An isoleucine on a helix near the target's C-terminus forms a hydrophobic landmark in this binding site. The target is a YdhG-like domain-containing protein from an Actinomycetes bacterium, and the binder is a 66-residue minibinder with three helices. Every structure and binding outcome here comes from computation rather than experiment.

Target sequence: MDEISQYHKNYPAQQAKVMKKLREELDKALGQEHSRLWHGAPVWFVEENPVAGYSVNARGVCLLFWNGKAFKDASLHPVGKFFAAELRYTDVSEIQITKLRGLIRQAKTKVWDSAGHIRKARASSK

Starting binder: MPYDDEDYDRLSRELKRLARRIAREDEDPEFVEAVAEVAAFNLQAQGLPNGPDEVFREILDRFRRQ

Modelled complex:
């Protein structure tokens, strides 16, 4: 059993169903091989940048997009003081698949190239 | 990408100070500071209960191996 499936099993069936559906859509668009537990929650990366992940907390099952404010979507709730924003779910029936897929596509394409930033800094030091 | 949040700037400065303290002699300060900037960006949204040092070191180790 992989670590993300094990994470789902720590929560009630209602929340696990939400997470299974989110995982299916994220794996499809971003690739299962680019996912792992990161700081205790499932996260998908584009190259070495976190772009989307989910966790369970007092707000529900929350799907966080690291650059979510840039998507300019009214359904996204700003999180923290930077660029992240999230969707919040209490049940799998709340998932609007077409909207979710559109937001994931934006997460895949609207990524700060942090690895390039580091490599450029390394190259200039020569 | 614009960052206009003072908390991000403060976190970035703290990580850059850490970076300068732990840089190896063969590592350029610009490289280590760039890692600090990326760590600050990655940390901005997680509501971090643990110190930011863990994320910084994870990224630093990854790029030290390349």
């Amino acid at each position: 059993m992989d670590e993300i499936s094990q994470y789902h099993k720590n929560y009630p069936a209602q929340q696990a169903k939400v997470m299974k559906k989110l995982r299916e859509e994220l794996d499809k668009a971003l690739g299962q091989e680019h996912s792992r537990l990161w700081h205790g929650a499932p996260v998908w990366f584009v190259e070495e940048n976190p772009v989307a992940g989910y966790s369970v907390n007092a707000r529900g099952v929350c799907l966080l997009f690291w650059n979510g404010k840039a998507f300019k979507d009214a359904s996204l709730h700003p999180v923290g003081k930077f660029f992240a924003a999230e969707l919040r779910y209490t049940d799998v029936s709340e998932i609007q698949i077409t909207k979710l897929r559109g937001l994931i596509r934006q997460a895949k394409t609207k990524v700060w190239d942090s690895a390039g930033h580091i490599r450029k800094a390394r190259a200039s030091s020569k | 990408m614009p960052y206009d949040d003072e908390d991000y700037d403060r976190l970035s400065r703290e990580l850059k100070r850490l970076a300068r303290r732990i840089a190896r002699e063969d590592e350029d300060p610009e490289f280590v500071e760039a890692v600090a900037e990326v760590a600050a960006f990655n940390l901005q949204a997680q509501g971090l209960p643990n110190g930011p040092d863990e994320v910084f070191r994870e990224i630093l180790d990854r790029f030290r191996r390349q």

That isoleucine is I118, and the binder's F31, A34, V35, V38 and F63 gather around it. Farther along helix 2, the binder meets the target's aromatic W38, F82, F83 and W112. Each candidate carries edits to the parent sequence, the best binder so far.

## Candidate 1: Q46F and F63L

Binder Q46, on helix 2, only grazes target H39. Binder F63, on helix 3, rests against target A115, I118 and R119 and makes a backbone hydrogen bond to R122.

Think of the pair as neutral for predicted binding; the parent sequence stays. The candidate has no reliable pose, so contacts cannot explain the tie.

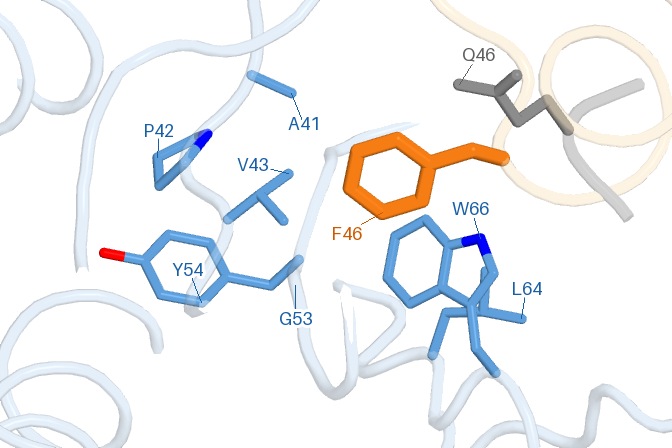
Q46F, with the old side chain in gray, the new one in orange, and target residues including V43, Y54, L64 and W66 in blue. Throughout, dashed lines are the polar contacts of just the one model drawn; the text goes by what most predictions agree on, which may be fewer bonds.

## Candidate 2: I59N

Binder I59, on helix 3, brushes target I118.

The flag on I59N is a possible no-op for predicted affinity, and the edit is not kept. The asparagine finds no lasting partner, while the pose shifts and brings binder Y8 and D9 against target K81 and binder F41 against target F82. The isoleucine's light touch appears dispensable.

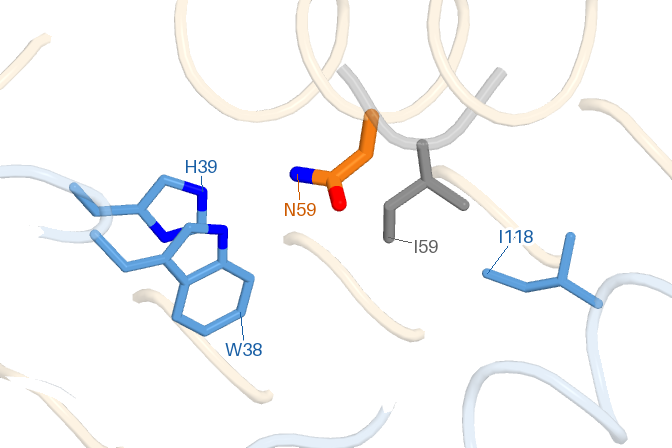
I59N beside target W38, H39 and I118.

## Candidate 3: A34Y

Binder A34, on helix 2, sets its methyl group against target I118.

The comment on A34Y is that it seems to hurt modelled binding, so alanine stays. No dependable pose emerges. A phenol ring plausibly needs more room than this close approach of helices allows.

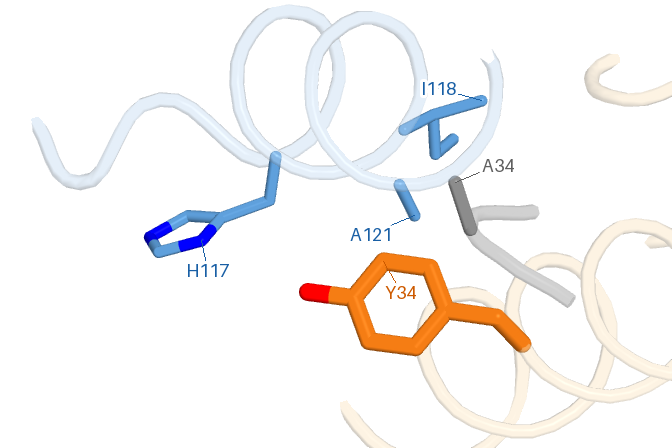
A34Y with target H117, I118 and A121.

## Candidate 4: F31H and E58D

Binder F31, on helix 2, lies against target I118 and R122. Binder E58, on helix 3, forms a salt bridge with target R36 and a hydrogen bond to W38.

After these edits, predicted affinity is lower, and both are dropped. The pose is uncertain. A more polar ring may suit the hydrophobic patch less well, and a shorter acid may miss its partners, but the effects cannot be separated.

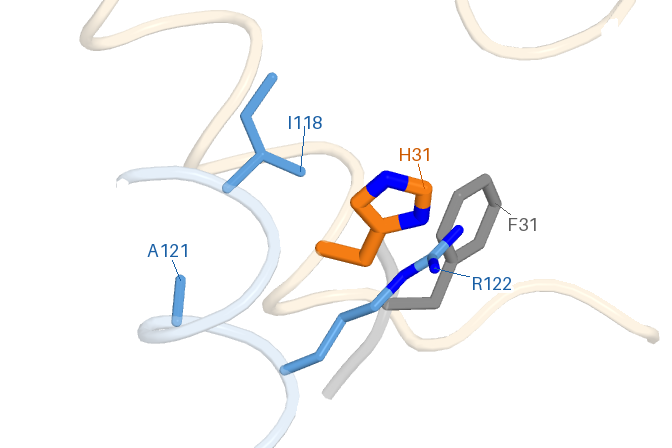
F31H with target I118, A121 and R122.

## Candidate 5: F41Y and F63L

Binder F41, on helix 2, touches target F83 and W112, while binder F63 covers target A115, I118 and R119.

The combined change seems to do nothing for predicted binding and is not adopted. The binder does sit differently: its Y41 meets target L64 and V79 and hydrogen-bonds to E86, and its L63 moves to target N49 and W112. The tie therefore says little about either side chain in the original pose.

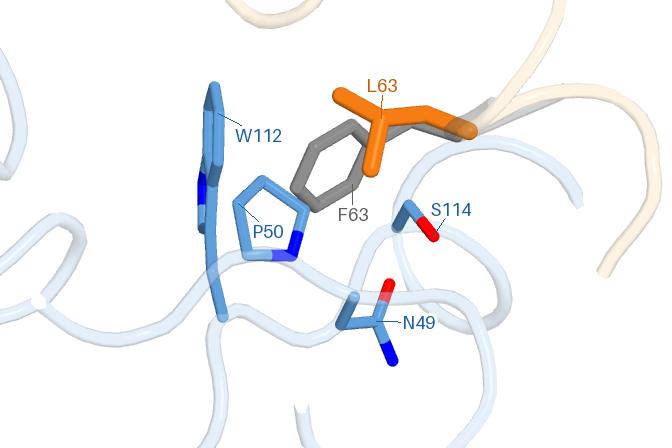
F63L near target N49, P50 and W112, with the old binder laid onto the new pose.

## Candidate 6: D5W, E37H, F41D and Q66Y

Binder D5, on helix 1, skims target F82, and the terminal Q66 skims target E48, R119 and R122. On binder helix 2, E37 hydrogen-bonds to target H117, and F41 leans on target F83 and W112.

Compared with the parent sequence, this set is predicted to reduce affinity and is discarded. Its placement is unresolved. Putting aspartate's charge against aromatic rings could be costly, although any of the edits may contribute.

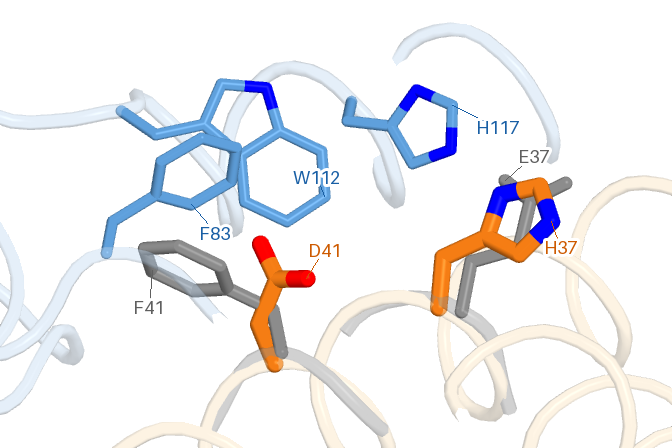
F41D and E37H, laid onto the earlier design's pose, with target F83, W112 and H117.

## Candidate 7: Y3V, E37A, E58D and R62I

Binder Y3, in the opening loop, has no persistent contact. Binder E37 bonds to target H117, and binder E58 to target R36 and W38. On helix 3, binder R62 pairs with target E48 but also sits near the like-charged R36.

Think of these edits as a downgrade to predicted binding; none is retained. No trustworthy pose is available. Removing or shortening several charged side chains may cost more than relieving the arginine repulsion gains.

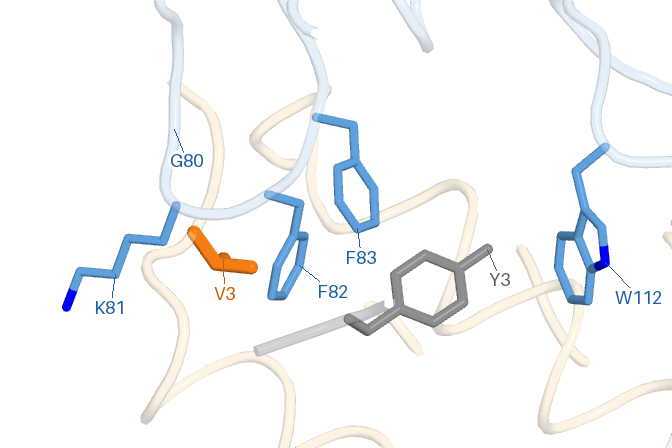
Y3V, laid onto the earlier design's pose, with target K81, F82, F83 and W112.

## Candidate 8: R64L

Binder R64, late in helix 3, makes only glancing contact with target R122.

R64L is flagged as probably leaving computed affinity unchanged, and the parent sequence stands. Leucine touches the same arginine just as lightly, while a shifted pose brings binder Y3 onto target V79. Position 64 seems too peripheral for its charge to matter much.

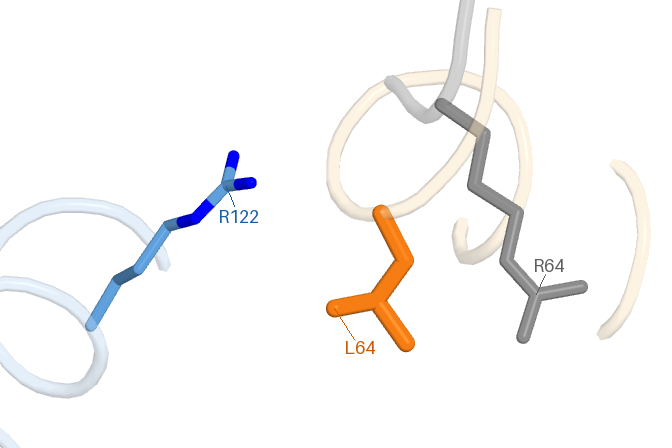
R64L beside target R122.

## Candidate 9: Q44M and E58L

Binder Q44, on helix 2, contacts target F82 and hydrogen-bonds to the backbone of F83. Binder E58 engages target R36 and W38.

The note on this pair is that it seems to hurt predicted binding, and it is set aside. The model settles on no clear pose. Neither hydrophobic replacement can reproduce the old polar bonds, a likely cost at either position.

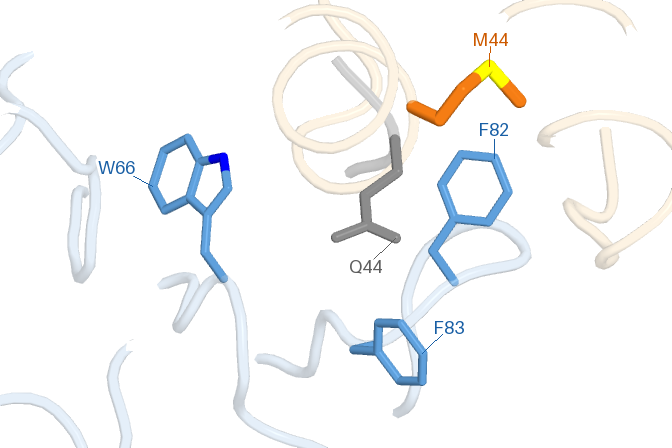
Q44M, laid onto the earlier design's pose, with target W66, F82 and F83.

## Candidate 10: Q66E

Q66, the binder's last residue, lies at the fringe of target E48, R119 and R122.

After Q66E, predicted affinity is higher, and this candidate becomes the parent sequence. The pose shifts, and the glutamate forms a salt bridge with target R119. A negative charge of nearly the same shape apparently turns a loose approach to the arginine into a useful contact.

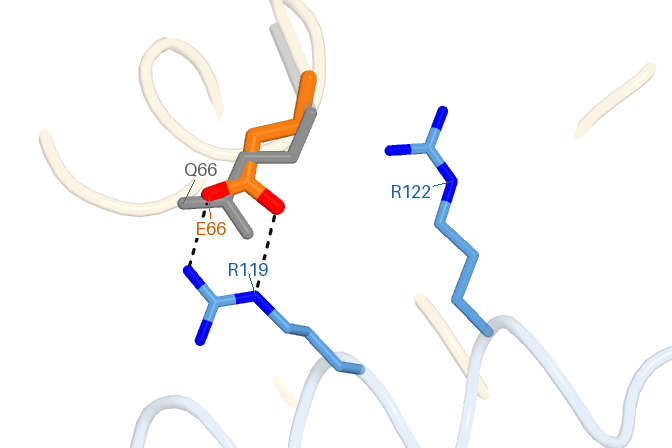
Q66E with target R119 and R122, the old binder laid onto the new pose.

## Candidate 11: N42V

In the new parent sequence, binder N42 on helix 2 nestles against target W38 and P50 and makes a backbone hydrogen bond to target W66.

The N42V change seems to hurt predicted binding severely, so asparagine remains. No credible pose is found. Valine branches close to the backbone and lacks an amide, so it may offer both an awkward shape and unsuitable chemistry beside these tryptophans.

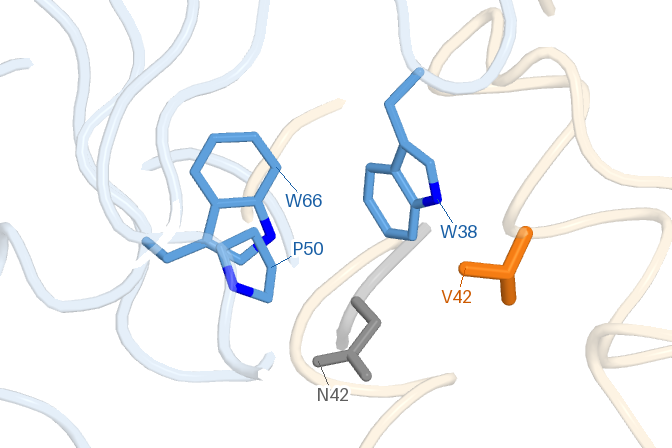
N42V, laid onto the earlier design's pose, with target W38, P50 and W66.

## Candidate 12: P2Y

Binder P2, in the N-terminal loop, has no regular partner on the target.

Compared with the parent sequence, P2Y is predicted to preserve affinity, and it is not carried forward. The tyrosine does reach target R59. A contact from a presumably mobile chain end may gain too little to repay the cost of holding it still.

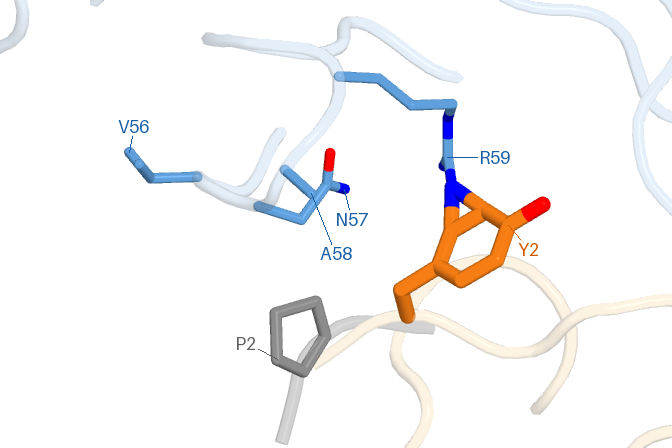
P2Y with target V56, N57, A58 and R59.

## Candidate 13: E66A

Binder E66 holds the terminal salt bridge to target R119.

Think of E66A as a step down in expected binding; the glutamate stays. Alanine loses touch with the target, although binder Q46 and V55 pick up contacts with target W38. This supports the inference that a side chain able to reach the target's arginine is useful here.

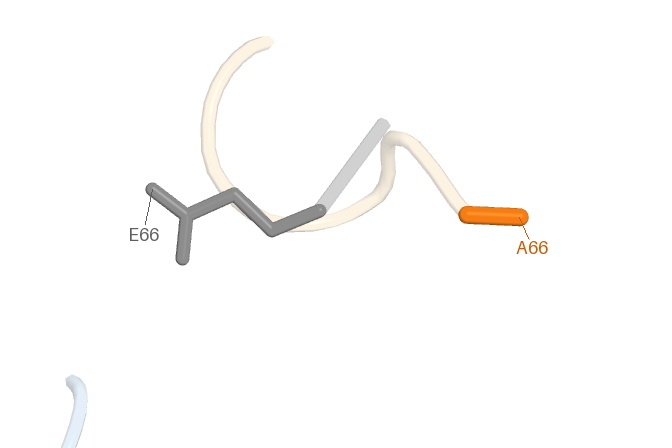
E66A, with the old binder laid onto the new pose and no target residue close enough to draw.

## Candidate 14: D28R, E30Q, F31A and E66D

Binder D28, in the loop before helix 2, touches target S125, and binder E30 grazes target A121 and S124. Binder F31 covers target I118 and R122, while binder E66 pairs with target R119.

The flag on this set is a possible loss of predicted affinity, and it is rejected. Binder R28 bonds to the target backbone at R122 and S124, binder Q30 stays marginal, and binder D66 pairs with target R122. Binder A31 meets target A121 and R122 but misses I118, and binder F63 leaves target A115 and R119. Thinner hydrophobic packing may outweigh the new bonds, though no edit is isolated.

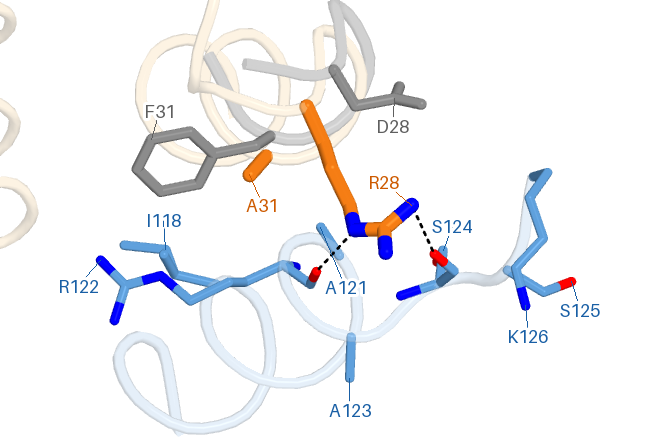
D28R and F31A with target I118, A121, R122, S124 and S125.

## Candidate 15: D28N and G47Q

Both positions lie in binder loops. D28 rests on target S125, while G47 has no stable target contact.

The comment on this pair is that it seems to help modelled binding, and both edits enter the parent sequence. Binder N28 hydrogen-bonds to the backbone of target A121, whereas binder Q47 still finds no partner. An amide can donate to a backbone carbonyl as a carboxylate cannot, which may explain the gain, but replacing glycine could also stiffen its loop.

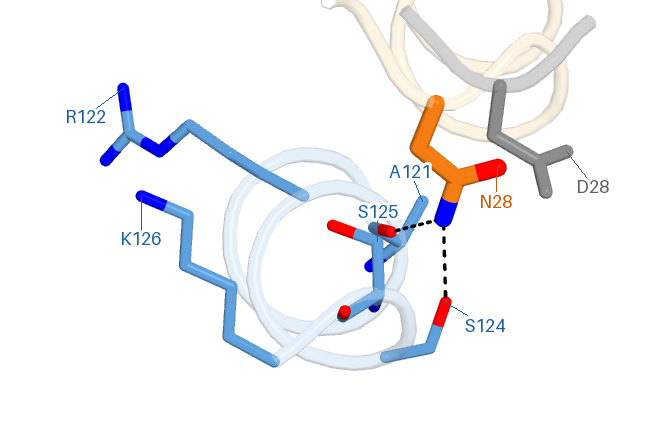
D28N with target A121, R122, S124 and S125.

## Candidate 16: Q44H

In the current parent sequence, binder Q44 lies against target A84.

After Q44H, computed affinity is lower, so glutamine is retained. The histidine meets target G80 instead. Binder N42 leaves target P50 and trades its backbone bond to W66 for a side-chain one, and binder V38 loses target W112. Binder E58 gains a bond to target H39, but binder E66 nears the like-charged target E48. The rigid ring may unsettle the fit well beyond its own position.

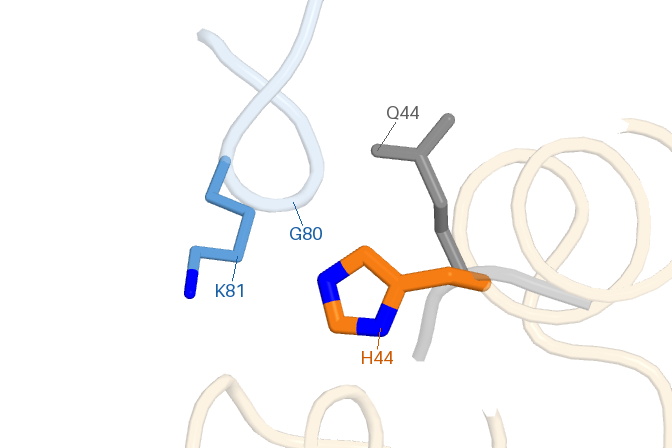
Q44H with target G80 and K81, the old binder laid onto the new pose.

## Candidate 17: F41Q, Q46M, V55L and E66Q

Binder F41 now sits among target W66, F82, F83 and W112, with a backbone hydrogen bond to W66. Binder Q46 contacts target W38 and H39, and V55 on binder helix 3 just reaches that histidine. Binder E66 forms salt bridges with target R119 and R122.

The combined change seems to help predicted binding, and all its edits are kept. Binder M46 lies against target W38 and W66, and binder L55 against target W38 and H39. Binder Q41 touches target F82 and hydrogen-bonds to W112, while binder Q66 hydrogen-bonds to target E48 and R119. Binder N42 gains a bond to target W66 but loses P50. Better hydrophobic coverage of the tryptophans may offset the lost ring and salt bridges, though the credit belongs to the group.

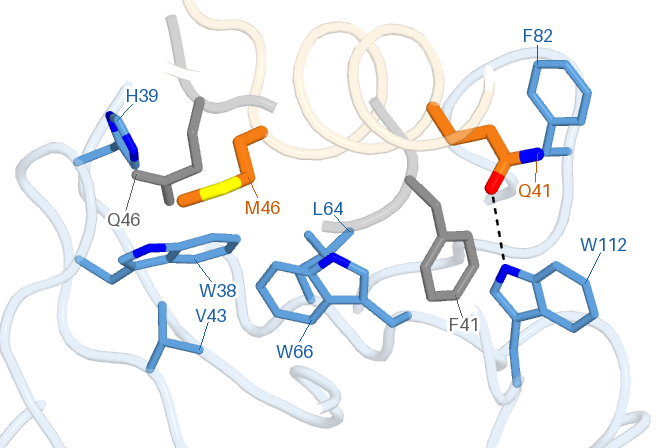
Q46M and F41Q with target W38, H39, W66, F82 and W112.

## What the target favors

Candidate 17 is the best design overall and is predicted to bind far better than the start. It carries D28N, F41Q, Q46M, G47Q and V55L, with position 66 back at glutamine.

Final binder: MPYDDEDYDRLSRELKRLARRIAREDENPEFVEAVAEVAAQNLQAMQLPNGPDELFREILDRFRRQ

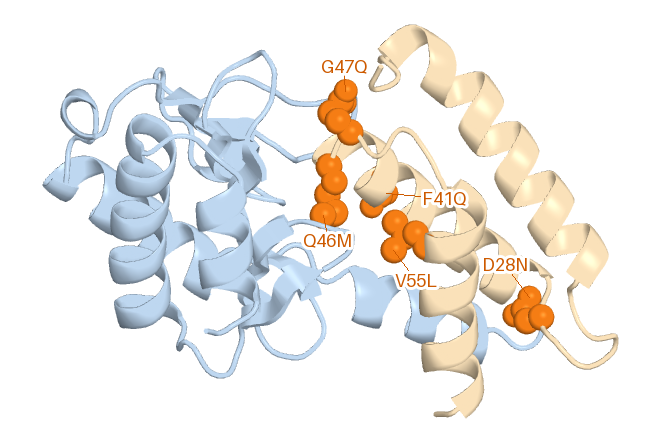
The final complex, with the target in pale blue, the binder in pale orange, and side chains that differ from the start as orange spheres.

The predictions favor a close hydrophobic fit around target I118, supplied by binder F31, V35, V38 and F63, with a small residue at 34. Around target W38, H39 and W66, they favor the binder's asparagine at 42, whose replacement gives the largest loss. Flexible nonpolar side chains at 46 and 55 and glutamine at 41 are favored too, though only as part of a group.

Polar binder residues complete the modelled interface: an amide at 28 for the target's backbone, glutamine at 44 for its G80–K81 loop, and glutamates at 37 and 58 for target H117 and W38, respectively. Position 66 suits glutamate or glutamine, both long enough to reach target R119.

The predictions argue against tyrosine at binder position 34, valine at 42, histidine at 44 and alanine at 66. Less certainly, since these edits come only in combinations, they disfavor replacing F31, E37 or E58, or placing an acid at 41. Adding hydrophobic groups at the peripheral positions 2 and 64 brings no expected gain.